# Side-chain swaps in a nanobody against an actinomycete 2Fe-2S protein

Target, a 2Fe-2S iron-sulfur cluster-binding protein from Actinomycetes (possibly one domain of it): MTSGAGSPGRSPRPDGPAPHQPAGPPGSGPEVSFARSGLTVPWNDAQESLLELAEACDVPVKWSCRTGVCHTCELALMSGTVNYSPDPVEPPAEGNILICCSKPAGGIVLDL

Starting binder, a 112-residue nanobody: EVQLVESGGGLVQAGGSLRLSCVASGITISGNLMAWYRQPPGNERDWVATIVHDVTVYADSVKGRFTVSRDNAKNTLYLQMNSLEPEDTATYYCWDDKNRIWGQGTLVTVSS

In silico complex, binder last:
């Protein structure tokens, strides 16, 4: 709770229920920016995918298969590139990625 | 001392325009993920727009009407708000993710 001059019950503070940095020490990988969530997080190699990183940050996500088949995790990549593991059965639309099976190749910005 | 200070809020008639400023001191904002949020009276804080490096992303409700920009020389983030509607009434907050700091907010009231 932000304890400045503000009143209780209003909390624009960084550690409210909004998306947040993941628990534990920060990763050392490339920066992942969740634009809609107002959050940049260094990639942590312990995560298997961008979907897992987003979940660890409580960033709202959609998914179903987690394997790149159903495209439920498809969303816009605003900047940067990703690597897939596994490769999607069918590629996502131009400008989009599947976060359930991808990792950042360098710094990226997601429409999340 | 690290601080974000918003200004430019006020009362405006529907269809009007305002430009909000967020001046940073004690930090450099160049390249940081920075965002505008707004909190309508009695409601949750909503994301409005993000800039990170030169990438900008907007909430659907403001796309085409609002423009976020940054002047690195003045260490200032801007939100140009055009075609304002009563539903845009809110306290607008500036967020700098790298330093995990909110501004104090500036009130925008749009009358019919």
């Amino acid at each position: 709770m932000t304890s400045g001059a503000g009143s209780p019950g209003r909390s624009p503070r960084p550690d409210g229920p909004a998306p947040h940095q993941p628990a534990g020490p920060p990763g050392s990988g490339p920066e992942v920016s969740f634009a809609r969530s107002g959050l940049t997080v260094p990639w942590n190699d312990a995560q298997e995918s961008l979907l897992e990183l987003a979940e660890a940050c409580d960033v709202p996500v959609k998914w179903s298969c987690r394997t790149g088949v159903c495209h439920t995790c498809e969303l816009a990549l605003m900047s940067g590139t990703v690597n897939y593991s596994p490769d999607p059965v069918e590629p996502p639309a131009e400008g989009n990625i599947l976060i359930c099976c991808s990792k950042p190749a360098g710094g990226i910005v997601l429409d999340l | 001392e690290v601080q974000l200070v918003e200004s430019g809020g006020g009362l405006v008639q529907a269809g009007g325009s305002l430009r909000l400023s967020c001046v940073a001191s004690g930090i450099t904002i160049s390249g940081n993920l920075m965002a505008w949020y707004r909190q309508p009276p009695g409601n949750e804080r909503d994301w409005v727009a993000t800039i990170v490096h030169d990438v900008t992303v907007y909430a659907d409700s403001v796309k085409g009407r609002f423009t976020v920009s940054r002047d690195n020389a003045k260490n200032t983030l801007y939100l140009q708000m055009n075609s304002l509607e009563p539903e845009d009434t809110a306290t607008y907050y500036c967020w700098d993710d790298k330093n995990r700091i909110w501004g104090q907010g500036t009130l925008v009231t749009v009358s019919s």

The site centred on a short helical stretch of the target, Ala35 to Ser37, and the following strand, Gly38 to Thr40, with Met78 and Val109 nearby. The binder's CDR1 and CDR3 met the strand, while CDR2 and framework residue Trp47 lay against the helix and its surroundings. Numbering is sequential along each chain rather than by an antibody scheme.

All structures and changes in binding described here were computed, not measured. Each variant was built on the incumbent, the best design up to that point, and ranked against it.

## L33P

L33P ranked far lower than the starting design. The binder's Leu33, in CDR1, had rested against the target's Gly38 and Leu39, but with proline no reliable complex emerged. Proline has less reach and no backbone NH, either of which could have disturbed this contact.

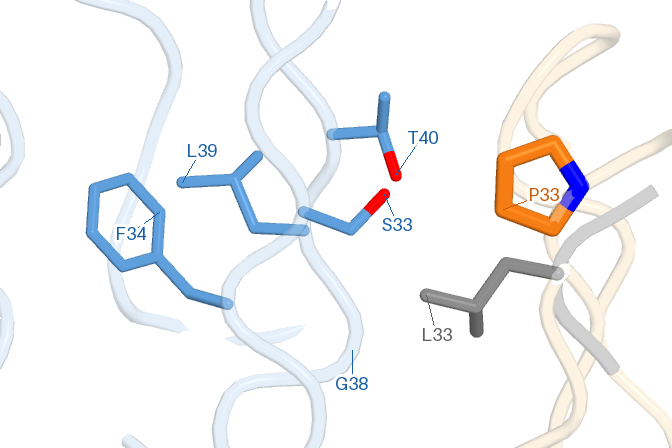
L33P near target Ser33 and Gly38 to Thr40, with the old side chain gray, the new one orange and target residues blue. Each close-up shows one of several predicted models, with close polar atoms joined by dashes; a bond that most other predictions lack is treated as absent in the text.

## L33I

L33I also came out far lower, and the binder could not be placed with confidence. Isoleucine is as hydrophobic as leucine but branches closer to the backbone, so the fit against target Gly38 and Leu39 apparently depended on shape.

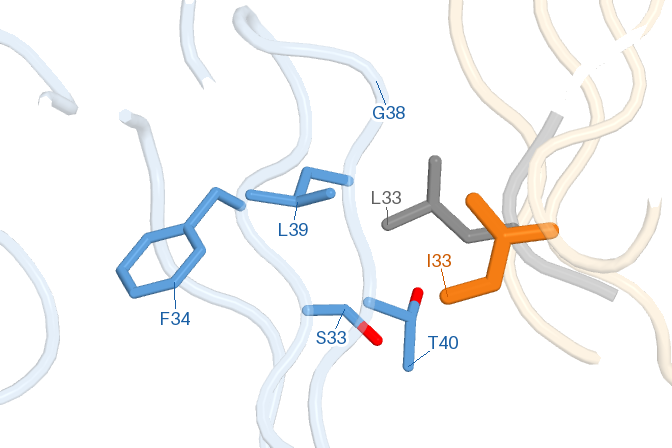
L33I beside target Gly38, Leu39 and Thr40.

## T50H

With T50H, the ranking fell steeply. Thr50, in CDR2, had touched target Ala35 and hydrogen-bonded to its backbone. Histidine gave no dependable binding geometry, perhaps because its ring could not fit where a small hydroxyl had sat.

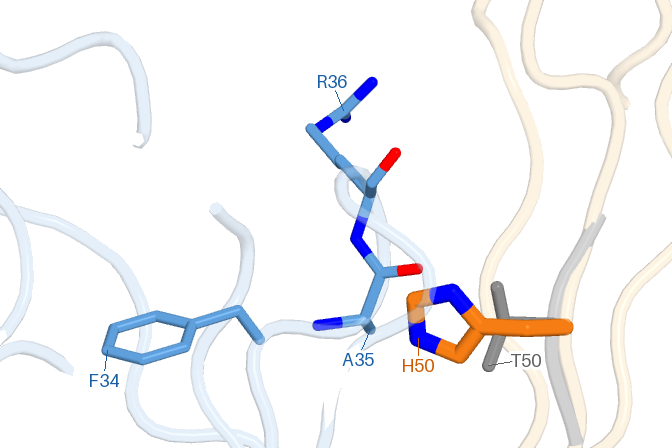
T50H laid onto the earlier design's pose, near target Phe34, Ala35 and Arg36.

## D97N

D97N ranked about level with the incumbent. Asp97, in CDR3, had contacted target Gly38 and Leu39 and hydrogen-bonded to the Thr40 backbone. Asparagine kept the close contacts in a shifted orientation but lost that bond, suggesting that neither charge nor bond was essential in this background.

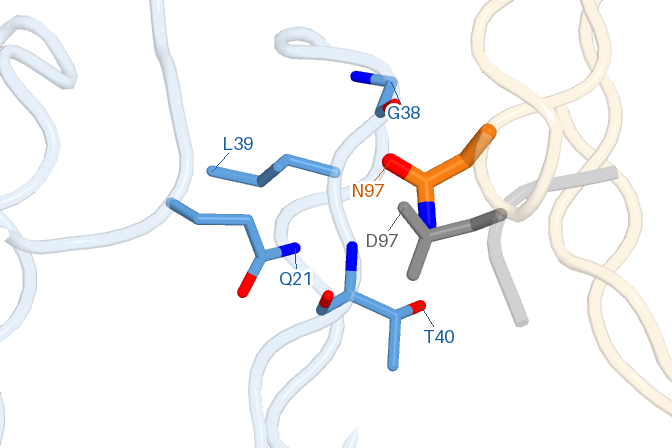
D97N with target Gln21, Gly38, Leu39 and Thr40.

## W95N

W95N left the ranking essentially unchanged. CDR3's Trp95 had lain against target Gly38 and hydrogen-bonded to its backbone, whereas asparagine made no consistent contact with the target. The contacts do not explain why losing so large a side chain cost so little.

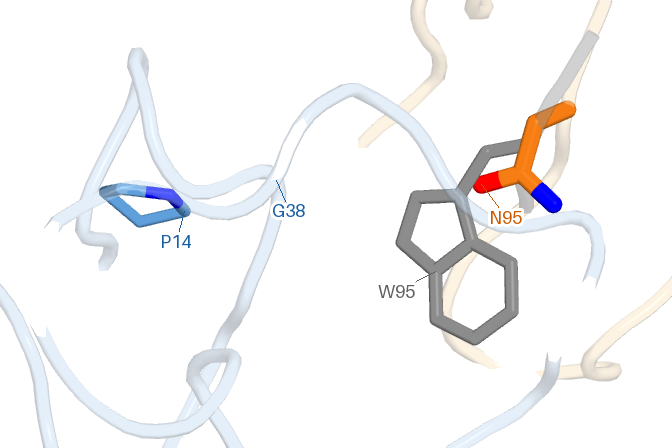
W95N with target Pro14 and Gly38.

## D97S

D97S ranked much like the incumbent. The binder moved, and serine hydrogen-bonded to the backbone of target Gly38 and Thr40. The new bond may have offset the loss of aspartate's packing against Gly38 and Leu39.

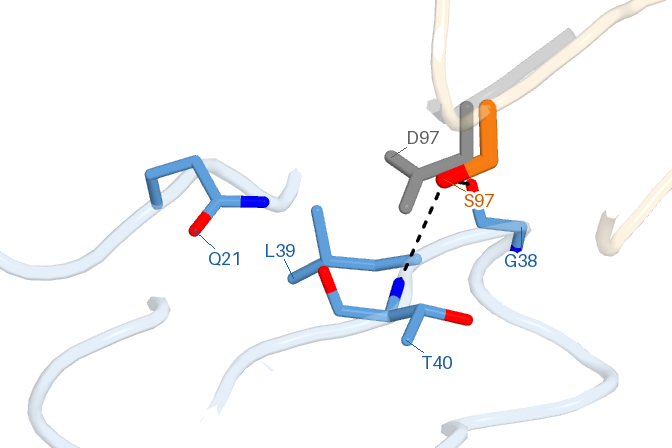
D97S near target Gly38, Leu39 and Thr40.

## D97T

D97T made no real difference to the ranking either. With the binder repositioned, threonine's only contact was a hydrogen bond to the target's Gly38 backbone. In the starting design, this position seemed to accept several small polar side chains. None of these swaps was kept.

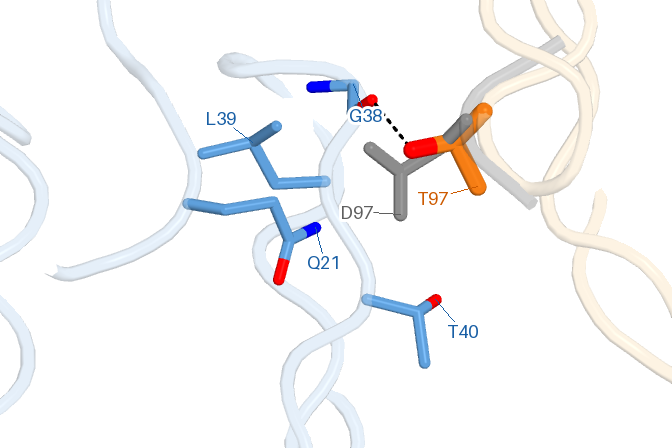
D97T beside target Gly38, Leu39 and Thr40.

## L33N

L33N ranked far lower. In an altered docking, asparagine still touched target Gly38, and it hydrogen-bonded to Thr40 and the Leu39 backbone in place of leucine's nonpolar contact with Leu39. The contacts alone do not explain the drop, though a buried amide can cost more in lost hydration than its bonds repay.

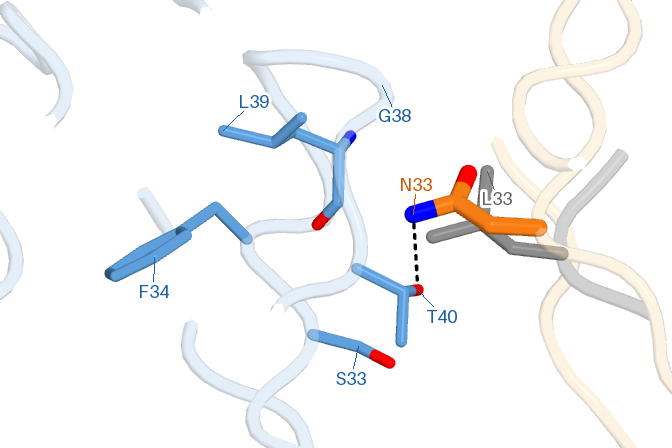
L33N with target Gly38, Leu39 and Thr40.

## L33T

L33T ranked higher and became the incumbent. Threonine kept the contact with target Gly38, gave up Leu39 and hydrogen-bonded to Thr40. The binder settled differently, bringing new hydrogen bonds from its Tyr37 to the target's Arg36 backbone, its His53 to Glu31, and its Arg100 to the Pro19 backbone.

Since isoleucine and asparagine had both ranked far lower, neither early branching nor polarity alone explains the gain. Threonine's compact shape and hydroxyl together probably allowed this new seating.

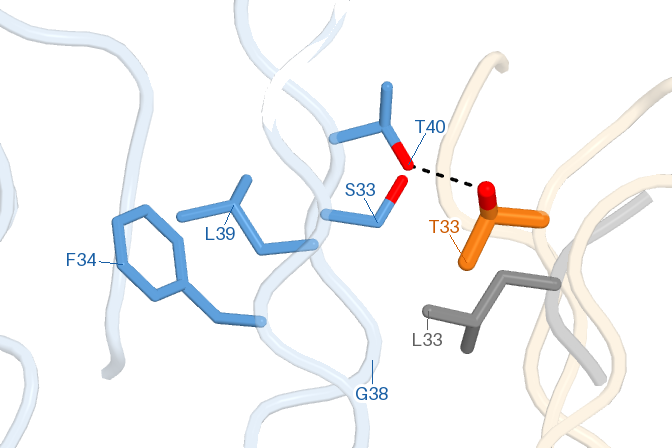
L33T beside target Gly38, Leu39 and Thr40.

## V57I

V57I ranked lower than the new incumbent. Val57, in CDR2, had sat against target Ala35 and Met78. Isoleucine kept both and reached Val109, but the binder moved and its Val55 lost touch with target Ser79. The extra carbon may have nudged the loop out of a better position.

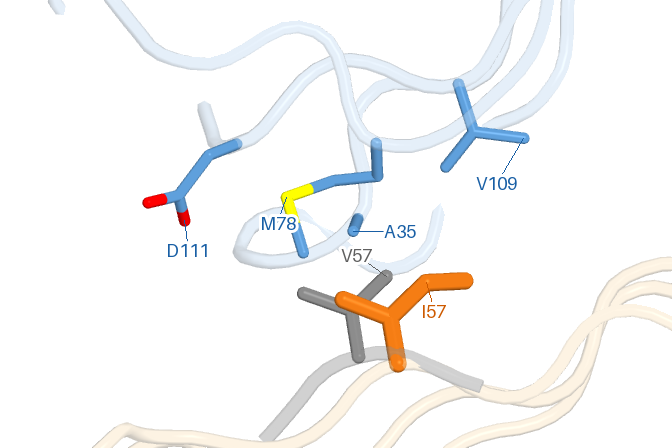
V57I among target Ala35, Met78, Val109 and Asp111.

## V52F

V52F dropped the design far down the ranking. In the incumbent, CDR2's Val52 nestled against target Ser33 and Val109. Phenylalanine left the docking uncertain, probably because the ring needed more room than this strand surface offered.

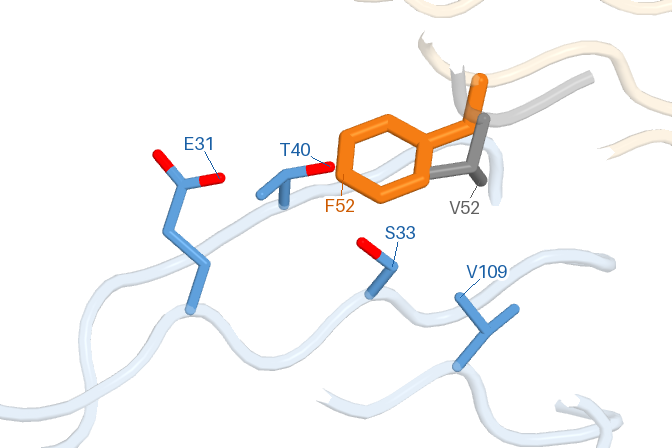
V52F near target Glu31, Ser33, Thr40 and Val109.

## T50V

T50V ranked far lower, with no trustworthy model of the complex. Valine is nearly threonine's shape but has a methyl in place of the hydroxyl. That points to the hydrogen bond with the target's Ala35 backbone as an important anchor.

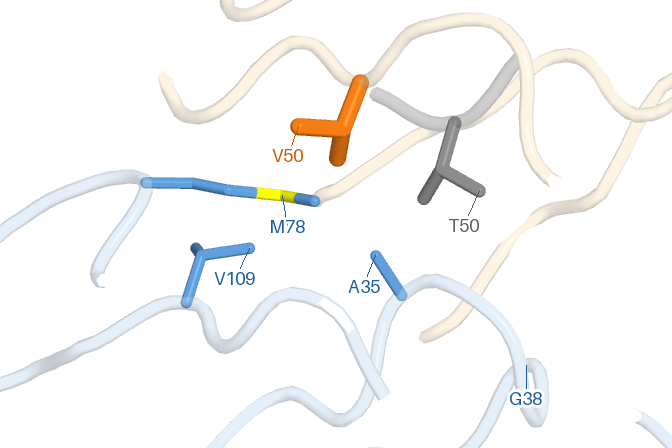
T50V with target Ala35, Gly38, Met78 and Val109.

## V52K

V52K placed far below the incumbent and yielded no well-defined complex. Although target Glu31 was nearby, a long, charged lysine was probably a poor substitute for valine's compact contact with Ser33 and Val109.

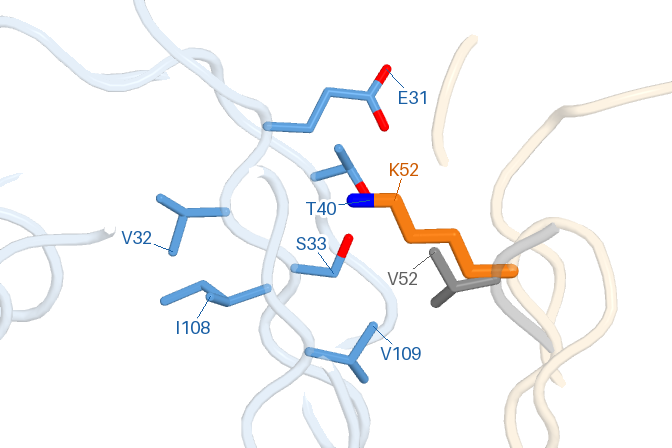
V52K laid onto the earlier design's pose, near target Glu31, Ser33 and Val109.

## D97S on the L33T background

This time D97S ranked lower. Serine again traded packing against target Gly38 and Leu39 for a bond to the Gly38 backbone, keeping the one to Thr40. However, as the binder shifted, its Arg100 lost the hydrogen bond to target Pro19. That bond had been absent from the starting design, which may be why the same swap was neutral earlier.

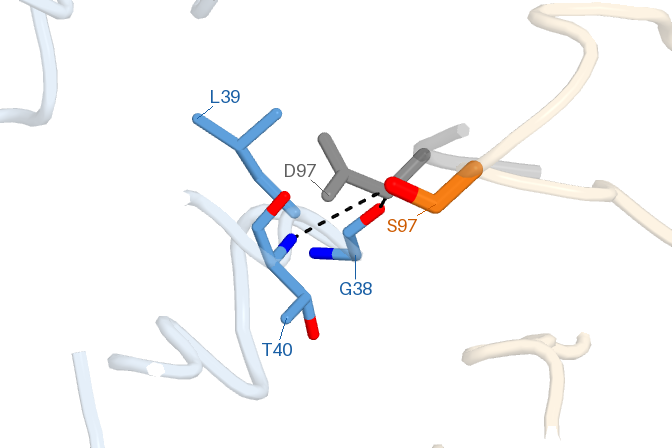
D97S on the L33T background, with target Gly38, Leu39 and Thr40.

## V57W

V57W ranked far lower, and no convincing docking was found. Together with the milder loss from isoleucine, this suggests that the space beside target Ala35 and Met78 had little room for anything larger than valine.

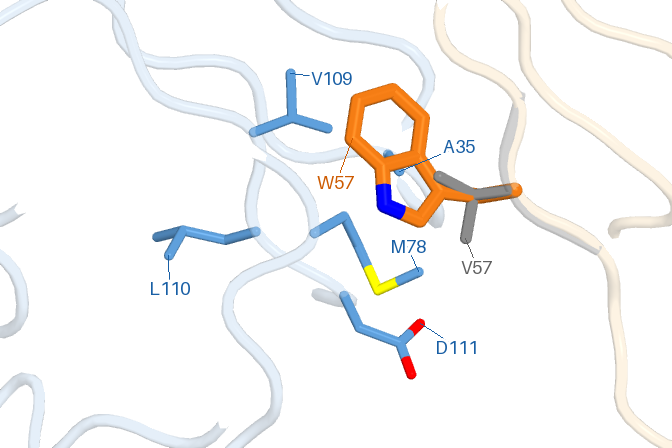
V57W laid onto the earlier design's pose, near target Ala35, Met78 and Val109.

## W95Y

W95Y lowered the ranking. Tyrosine only grazed target Gly38 and lacked tryptophan's backbone hydrogen bond. The binder reoriented, losing the bonds from its Tyr37 to target Arg36 and its Arg100 to Pro19, while its Lys63 came close to the like-charged Arg36.

Asparagine had been tolerated here before L33T, so tryptophan may have mattered mainly in supporting the newer arrangement. The differing backgrounds leave that uncertain.

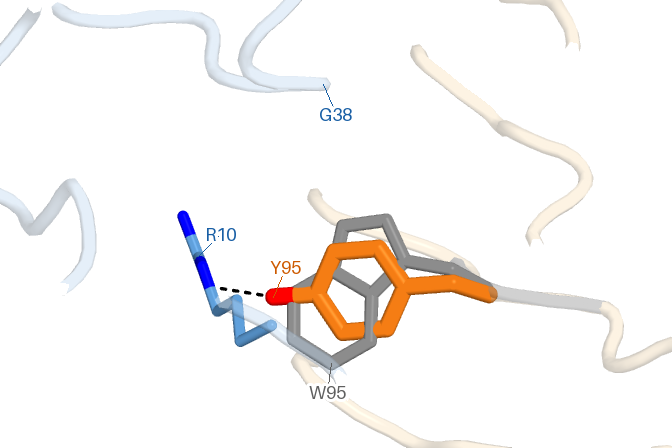
W95Y with the old binder laid onto the new pose, near target Arg10 and Gly38.

## V52L

V52L ranked far lower, with the binder's placement unresolved. Even a modestly longer hydrophobic side chain could not stand in for valine against target Ser33 and Val109. As with phenylalanine and lysine, crowding is a plausible cause.

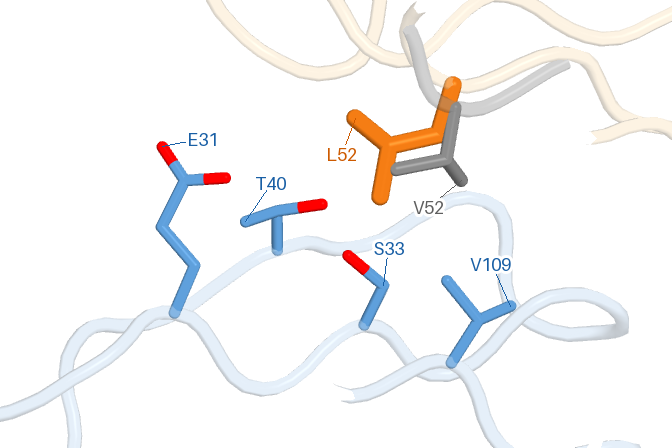
V52L laid onto the earlier design's pose, near target Ser33 and Val109.

## T50L

T50L sent the ranking sharply down and gave no credible bound arrangement. Leucine added bulk and could not hydrogen-bond to the target's Ala35 backbone. Like histidine and valine, it lacked the short hydroxyl-bearing side chain that this spot appeared to need.

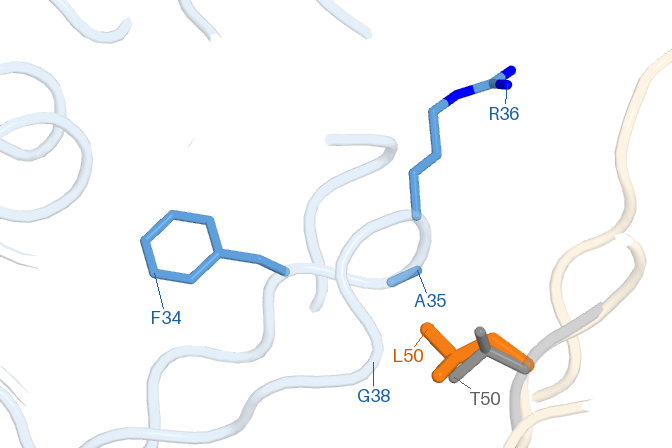
T50L laid onto the earlier design's pose, near target Phe34, Ala35 and Arg36.

## V55L

V55L ranked higher and was kept alongside L33T. CDR2's Val55 had touched target Val109 in the starting design but lay against Ser79 after L33T. Leucine reached Val109 again as the binder adjusted, although binder Val57 lost its contact with target Ala35. Pairing a longer nonpolar side chain with a hydrophobic partner probably outweighed that loss.

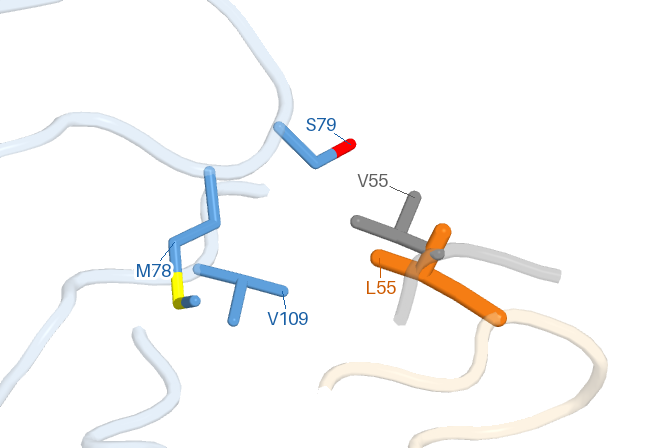
V55L with target Met78, Ser79 and Val109.

## The final design

The best design overall was L33T+V55L, which ranked far higher than the start and had a confidently predicted interface.

Final sequence: EVQLVESGGGLVQAGGSLRLSCVASGITISGNTMAWYRQPPGNERDWVATIVHDLTVYADSVKGRFTVSRDNAKNTLYLQMNSLEPEDTATYYCWDDKNRIWGQGTLVTVSS

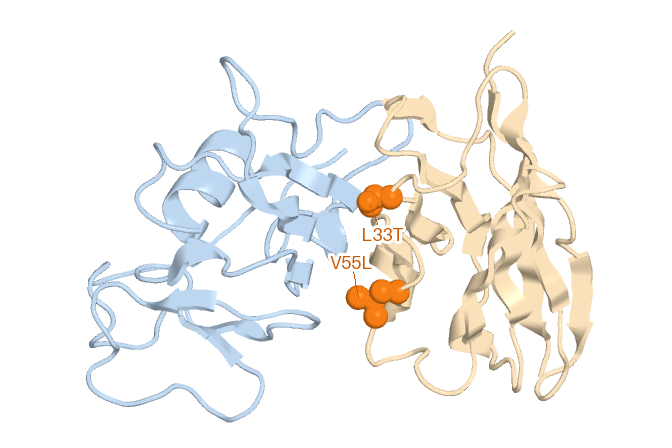
The whole final complex, with the target pale blue, the binder pale orange and the side chains that differ from the start as orange spheres.

## What this target wants from a binder

The predictions favor hydrogen bonds to the exposed backbone of the target's Ala35 to Thr40 stretch. Binder Trp47 and Thr50 bonded to Ala35, Tyr37 to Arg36 and Gly38, Trp95 to Gly38, and Asp97 to Thr40. Binder position 33 did best with threonine, compact against Gly38 and bonded to Thr40. Position 50 also favored threonine, apparently for its hydroxyl. Once Thr33 was present, tryptophan at 95 and aspartate at 97 beat the alternatives tried. Binder His53 and Arg100 added bonds to target Glu31 and Pro19, though neither they nor Tyr37 and Trp47 were varied.

Around target Met78 and Val109, the models favor carefully sized nonpolar side chains on CDR2: valine at 52 and 57, and the longer leucine at 55. They disfavor extra bulk at 52 or 57, loss of the hydroxyl at 50, and proline, isoleucine or asparagine at 33. Added contacts did not guarantee better predicted binding, and a swap that was neutral in one background could be costly in another.